The target is an antitoxin VbhA domain-containing protein from Mycobacteriales. Its site is a largely helical face that mixes hydrophobic and charged side chains, and the binder is a nanobody (VHH).

Target sequence: MPGFVVEFNRRTRERRVREFDDPGDAMRMRLQLESERVDGDIEIAALTSKSLETLQRTHSRYFTGKELTAI

Starting nanobody: EVQLLESGGGEVQPGGSLRLSCAASGFTFSGYLMSWYRQAPGKQREWVSVISKKGRTGYAESVKGRFTISRDNAKNTLYLQMSSLRAEDTAVYYCAKEGWRTEKVSPDYWGQGTLVTVKP

Backbone model:
């Protein structure tokens, strides 16, 4: 079952979603991002879900704004 | 250069406990995520646990509630406290220094490993 990391900006509602084959990779990415985070409006979640479609239904609040596709 | 030296492995009864240590040198220990991995005979290496620079932790589902990762940045040492051990926990345990990339966190360096054997 895939892992996902969601970075969500509570102020702008922008998000970036990364998918990982291994949920452990998602967990390590979450912790790295949290360690580097300086903006208190950025929420970071590591989630396990059958698919992105399922994740969009179960965690819809992350998907109300724009997807950031590049850094 | 970077060295990771695991210790504390051994033989133990089911339900028993062991504490693994990993002495780190050659890098700024406090600046990196550190992880434990394990490899059972005939299986692929699997992630066990991670600890962040600030002490946040993560665990594989198979060990959650039984294993505790910790770090002592003053001693450059990573720990894994294992309790309620089961036969399936038998493996070589590896300390790992995680590397950083924008799209990937993966180990840069590994220790030689320490063997944990849980007797049937």
């Amino acid at each position: 079952m895939p892992g996902f990391v969601v970075e969500f900006n509570r102020r702008t509602r922008e998000r970036r979603v990364r998918e990982f084959d291994d949920p452990g990779d998602a967990m390590r990415m979450r912790l790295q991002l949290e360690s580097e985070r300086v903006d208190g409006d950025i929420e970071i979640a590591a989630l396990t879900s059958k698919s992105l479609e399922t994740l969009q239904r179960t965690h819809s609040r992350y998907f109300t704004g724009k997807e950031l596709t590049a850094i | 250069e970077v060295q990771l030296l695991e210790s504390g492995g051994g033989e133990v009864q089911p339900g028993g406990s062991l504490r693994l240590s990993c002495a780190a040198s050659g890098f700024t220990f406090s600046g990196y995520l550190m992880s434990w991995y394990r490899q059972a005979p005939g299986k692929q290496r699997e992630w066990v646990s991670v600890i962040s620079k600030k002490g946040r932790t993560g665990y594989a589902e198979s060990v959650k509630g039984r294993f505790t990762i910790s770090r002592d940045n003053a001693k450059n040492t990573l720990y894994l406290q294992m309790s309620s051990l089961r036969a399936e926990d038998t493996a070589v345990y590896y300390c790992a220094k995680e590397g950083w990339r924008t799209e990937k966190v993966s180990p840069d360096y590994w220790g030689q490993g320490t063997l944990v054997t849980v007797k049937p």

All structures and outcomes here are computed predictions, not measurements. Numbering is sequential along each chain rather than by an antibody scheme, and every substitution is in the binder.

At the start, binder Tyr37 hydrogen-bonds to target Arg28 and binder Glu98 forms a salt bridge with it. Binder Leu33, Trp47 and Val50 lie along the helix between target Gly24 and Gln32.

The first variant is p.Ser52Tyr + p.Glu98Trp + p.Trp100Phe + p.Val105Tyr. In CDR2, Ser52 touches target Leu31, while the three CDR3 residues cover target Arg28, Met29, Gln32 and Leu33. So changed, the binder is predicted to bind less readily, and the start remains the running best. No reliable pose emerges. Losing the salt bridge or adding bulk could be responsible.

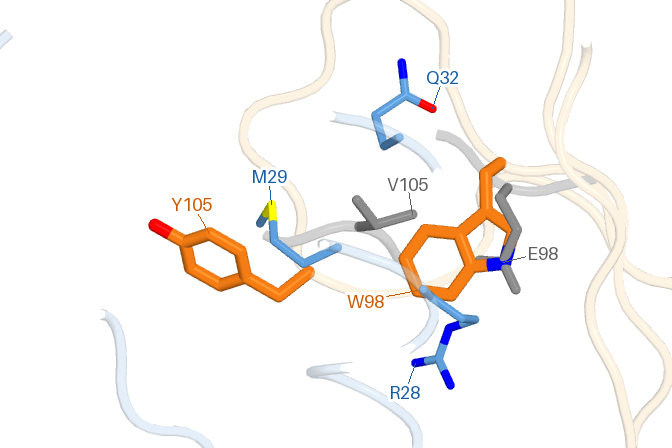
Substitutions p.Val105Tyr + p.Glu98Trp laid onto the earlier pose, with old side chains gray, new ones orange, and target Arg28, Met29 and Gln32 blue. In every panel, a dashed line is a polar contact in that particular model; a bond that most other predictions lack is treated as absent in the text.

In p.Ser52Asn + p.Arg56Glu + p.Trp100Ser + p.Val105Ile, three of those positions change along with Arg56, which pairs with target Glu34 but sits near target Arg30. The set seems to help modelled binding and becomes the running best. Asn52 hydrogen-bonds to target Ser35 and the Leu31 backbone, the Ile105 backbone to target Arg28, and binder Lys54 to the target Glu34 backbone. These bonds may outweigh Ser100's sparse contact and Glu56's like charge beside target Glu34, though no substitution can be credited alone.

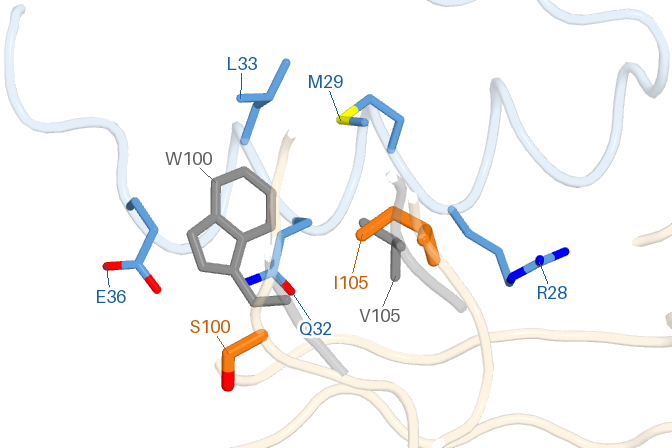
Substitutions p.Val105Ile + p.Trp100Ser with target Arg28, Met29, Gln32 and Leu33.

Variant p.Leu33Asp replaces a CDR1 leucine resting against target Leu31 and Gln32. Incorporating it is predicted to reduce affinity, so leucine stays. Aspartate only grazes those residues and target Ser35, and probably trades hydrophobic cover for a poorly solvated charge.

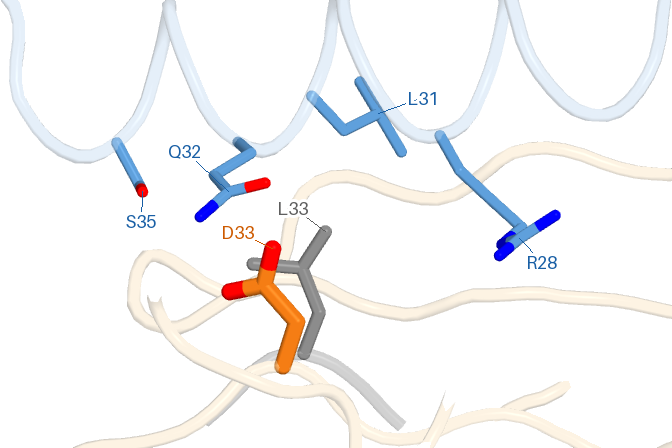
Substitution p.Leu33Asp with target Leu31, Gln32 and Ser35.

Variant p.Ile105Val trims a side chain lying against target Arg28 and Met29. It would seem to leave predicted affinity about where it was, and Ile105 is kept. Valine loses the backbone hydrogen bond but preserves both packing contacts, which may suffice.

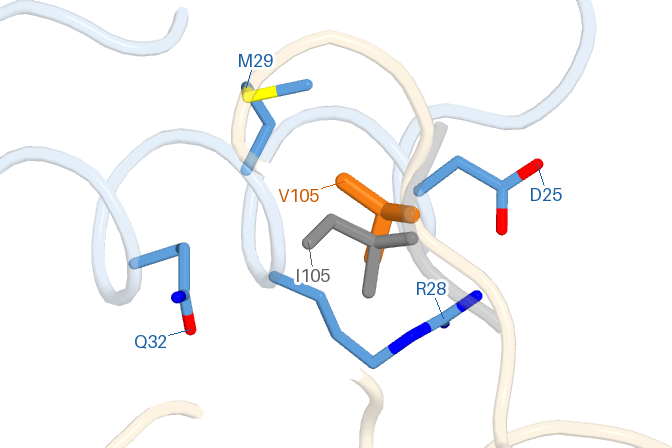
Substitution p.Ile105Val with target Arg28, Met29 and Gln32.

Next is p.Lys53His + p.Glu56Tyr + p.Thr57Val + p.Thr102Met. Lys53 bonds to target Ser35 and Glu36, Glu56 neighbours target Glu34, Thr57 brushes target Leu31, and Thr102 skims target Arg18 and Met29. The binder is now expected to bind less readily, and the set is dropped. Tyr56 gains packing against target Leu31 and Glu34, but His53 loses the backbone hydrogen bond and salt bridge, and Met102 finds no steady partner. Their effects cannot be separated.

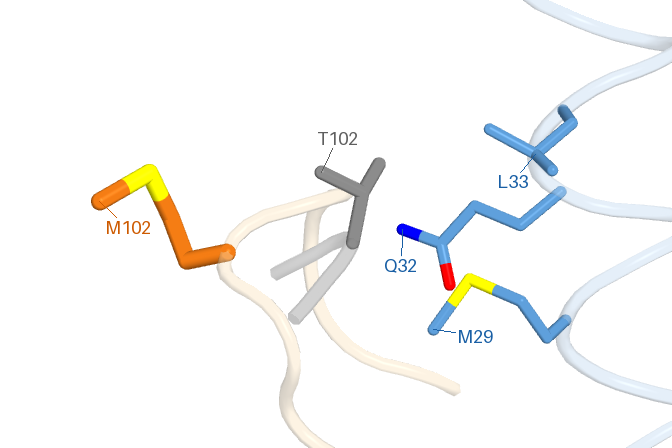
Substitution p.Thr102Met with target Met29, Gln32 and Leu33.

Variant p.Gly58Ala + p.Thr102Asn + p.Lys104Arg + p.Ile105Pro alters Ile105 and three residues that lightly touch target Arg18, Met27, Met29 and Leu31 between them. It looks roughly binding-neutral in the model and is not carried forward. Ala58 settles against target Met27 and Leu31, Arg104 and Pro105 reach target Phe20, and Asn102 stays peripheral. The added packing may be offset elsewhere in the set.

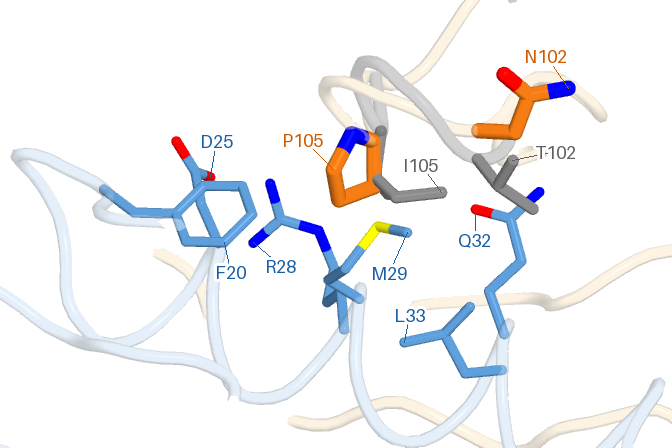
Substitutions p.Ile105Pro + p.Thr102Asn with target Phe20, Arg28, Met29 and Gln32.

Variant p.Asn52Trp replaces the residue hydrogen-bonded to target Ser35 and the Leu31 backbone. Incorporating it sharply reduces computed affinity, so Asn52 stays. The binder cannot be placed with confidence. An indole is probably too large here and cannot reproduce the amide's bonds.

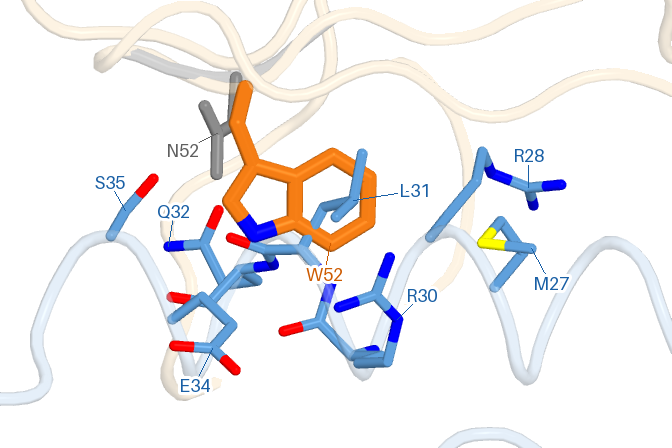
Substitution p.Asn52Trp laid onto the earlier pose, with target Leu31, Glu34 and Ser35.

Variant p.Ile105Gln puts a polar side chain where isoleucine meets target Arg28 and Met29. Predicted affinity appears about unchanged, and the running best stands. Glutamine keeps the backbone hydrogen bond to target Arg28 without the packing, suggesting that this packing is dispensable.

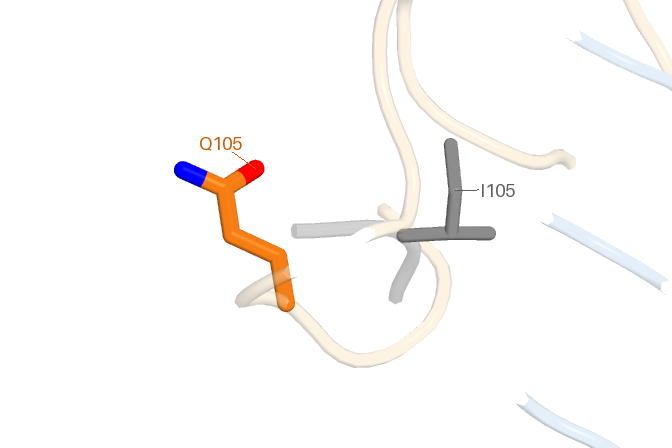
Substitution p.Ile105Gln, with the old binder laid onto the new pose and no target residue near enough to draw.

Variant p.Ser35Arg + p.Asn52Asp + p.Lys104Gly + p.Ile105Trp changes the hydrogen-bonding Asn52 and Ile105, plus binder Ser35 and Lys104, which graze target Arg28 and Met29 respectively. This binder is predicted to bind far less readily and is set aside. Without a dependable pose the cause is uncertain. Arginine may repel target Arg28, and aspartate cannot donate a hydrogen bond as asparagine does.

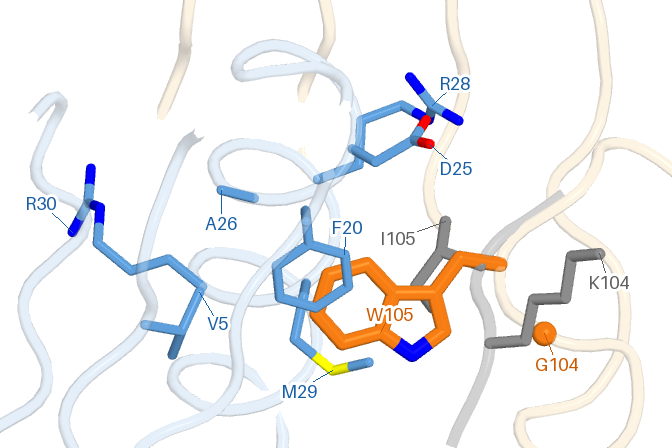
Substitutions p.Ile105Trp + p.Lys104Gly laid onto the earlier pose, with target Phe20, Arg28 and Met29.

Variant p.Ile105Leu shifts the branch point of the side chain touching target Arg28 and Met29. It seems about neutral for modelled binding, so isoleucine remains. Leucine adds contact with target Gln32 and gives up the backbone hydrogen bond, consistent with a tolerant position.

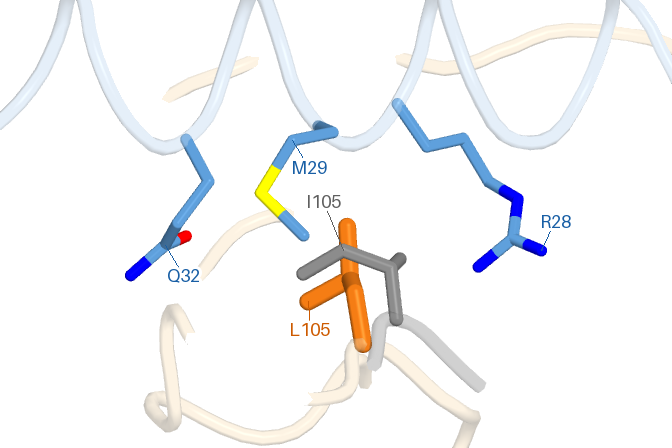
Substitution p.Ile105Leu with target Arg28, Met29 and Gln32.

Variant p.Thr102Glu places an acid where threonine skims target Arg18 and Met29. Incorporating it is predicted to boost affinity greatly, making this the running best. Glu102 touches the same residues just as lightly. Elsewhere, binder Glu98 regains packing against target Arg28, while binder Lys53 loses its salt bridge to target Glu36. These contacts do not explain so large a gain, though longer-range attraction to the target's arginines might.

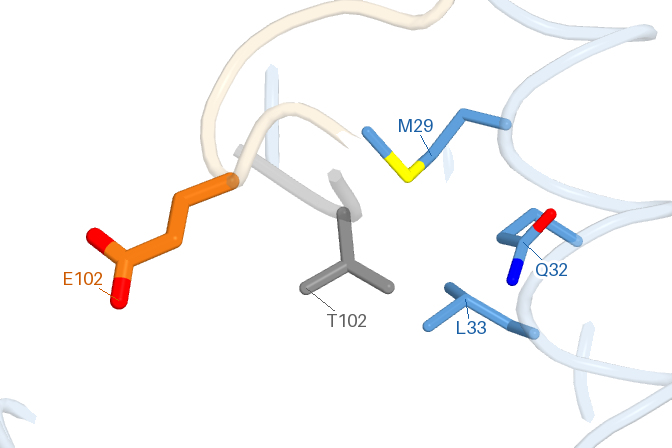
Substitution p.Thr102Glu with target Met29, Gln32 and Leu33.

Variant p.Val50Ile enlarges a CDR2 residue seated against target Arg28 and Leu31. It would seem to leave computed affinity much lower, and valine is retained. Ile50 loses target Leu31, and binder Glu98 loses both its packing and its salt bridge with target Arg28. One extra carbon apparently disturbs a closely fitted centre.

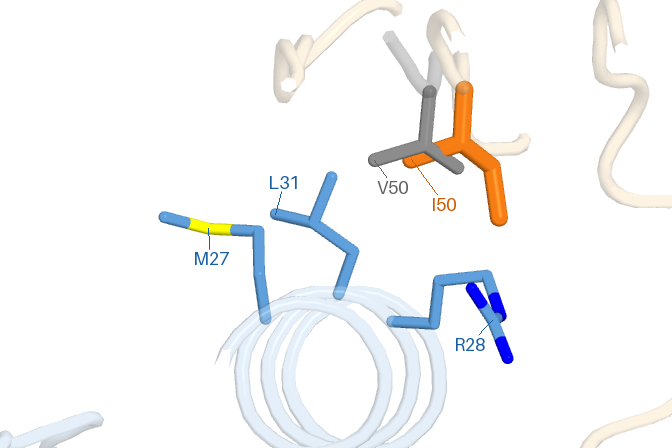
Substitution p.Val50Ile with target Met27, Arg28 and Leu31.

Variant p.Glu56Arg restores the starting residue where glutamate sits near the like charge of target Glu34. The binder is now expected to bind much less readily, so Glu56 stays. Arginine merely brushes target Leu31 and Glu34, without its earlier salt bridge. Positive charge may be unwelcome near target Arg30, although these contacts do not establish that.

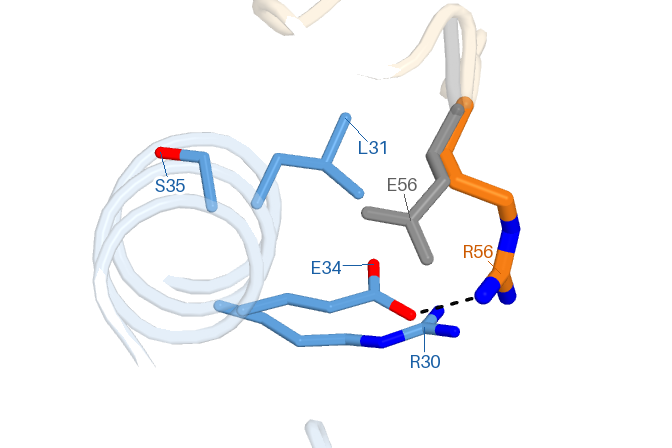
Substitution p.Glu56Arg with target Arg30, Leu31 and Glu34.

Variant p.Ser100Tyr replaces a serine that has no lasting target contact. It seems to help predicted binding and becomes the running best. Tyr100 lies against target Met29 and Gln32, and binder Glu103 gains a salt bridge to target Arg16, while Ile105 loses its backbone hydrogen bond. The ring probably covers surface that serine leaves exposed, much as the starting tryptophan does.

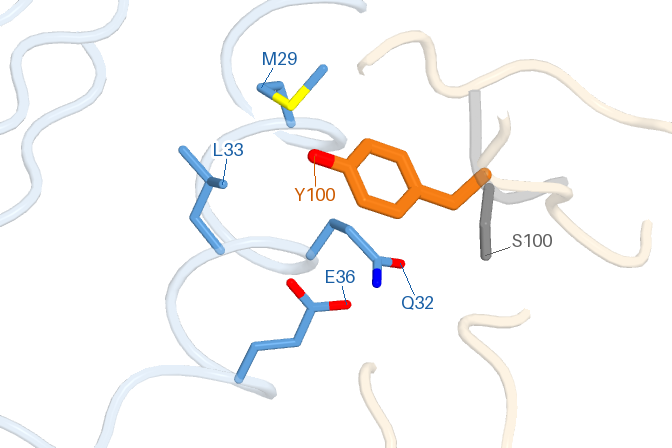
Substitution p.Ser100Tyr with target Met29, Gln32 and Leu33.

Variant p.Asn52Met exchanges the amide that bonds to the target Leu31 backbone and touches target Ser35. Incorporating it is predicted to reduce affinity steeply, and Asn52 is kept. No trustworthy pose results. Since flexible methionine fares poorly like tryptophan, the position likely needs compact size, hydrogen bonding or both.

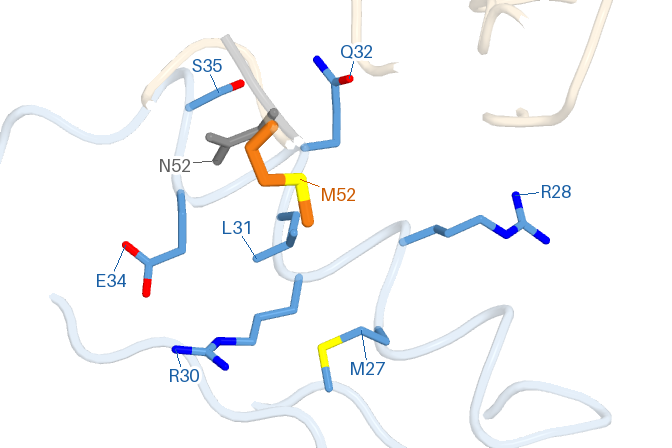
Substitution p.Asn52Met laid onto the earlier pose, with target Leu31, Glu34 and Ser35.

Variant p.Ile105Val recurs in this background, where isoleucine contacts target Arg28, Met29 and Gln32. It would seem to leave modelled affinity about where it was, so Ile105 stays. Valine keeps those contacts and recovers the backbone hydrogen bond. Binder Glu103 gains a salt bridge to target Arg18 as binder Glu98 loses packing against target Arg28, shifts that may cancel.

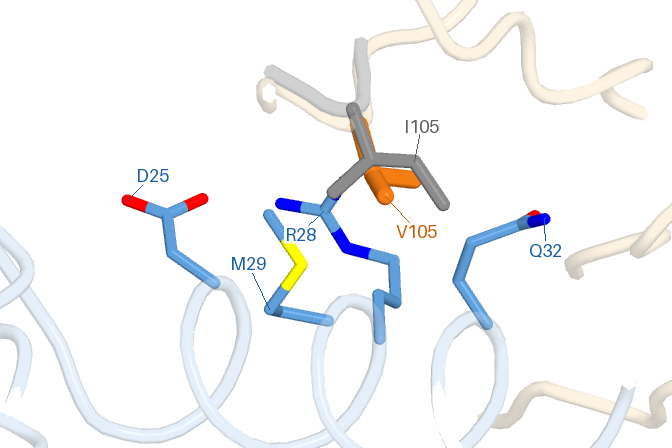
Substitution p.Ile105Val with target Asp25, Arg28, Met29 and Gln32.

The overall best design carries p.Ser52Asn + p.Arg56Glu + p.Trp100Tyr + p.Thr102Glu + p.Val105Ile. Its interface is confidently modelled, and it is predicted to bind far better than the start.

Final nanobody: EVQLLESGGGEVQPGGSLRLSCAASGFTFSGYLMSWYRQAPGKQREWVSVINKKGETGYAESVKGRFTISRDNAKNTLYLQMSSLRAEDTAVYYCAKEGYREEKISPDYWGQGTLVTVKP

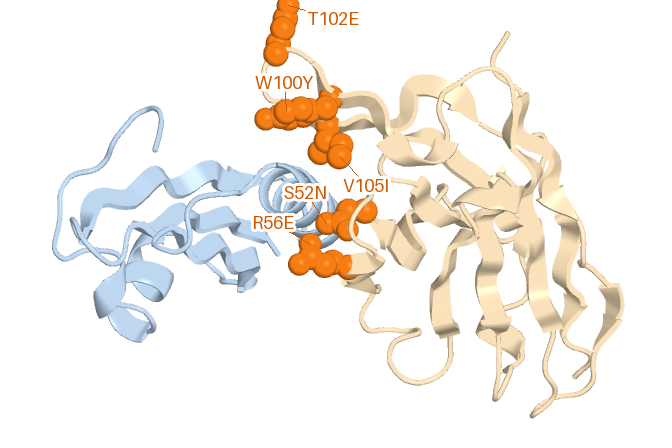
The whole final complex, with the target pale blue, the binder pale orange and side chains that differ from the start as orange spheres.

The predictions favor a binder that fits closely around target Arg28 and Leu31. Binder Tyr37 and Glu98 supply the arginine's polar partners, and binder Leu33, Trp47 and Val50 supply hydrophobic cover, though positions 37, 47 and 98 are never varied alone. Around this centre, they favor a compact hydrogen-bonding asparagine at 52, an aromatic tyrosine at 100 over target Met29 and Gln32, and glutamates at 56 and 102, plausibly because the site is rich in arginine. Binder position 105 is permissive, accepting isoleucine, valine, leucine or glutamine about equally. The changes they disfavor in the binder are an acid at 33, even slightly more bulk at 50, large hydrophobic side chains at 52 and arginine at 56.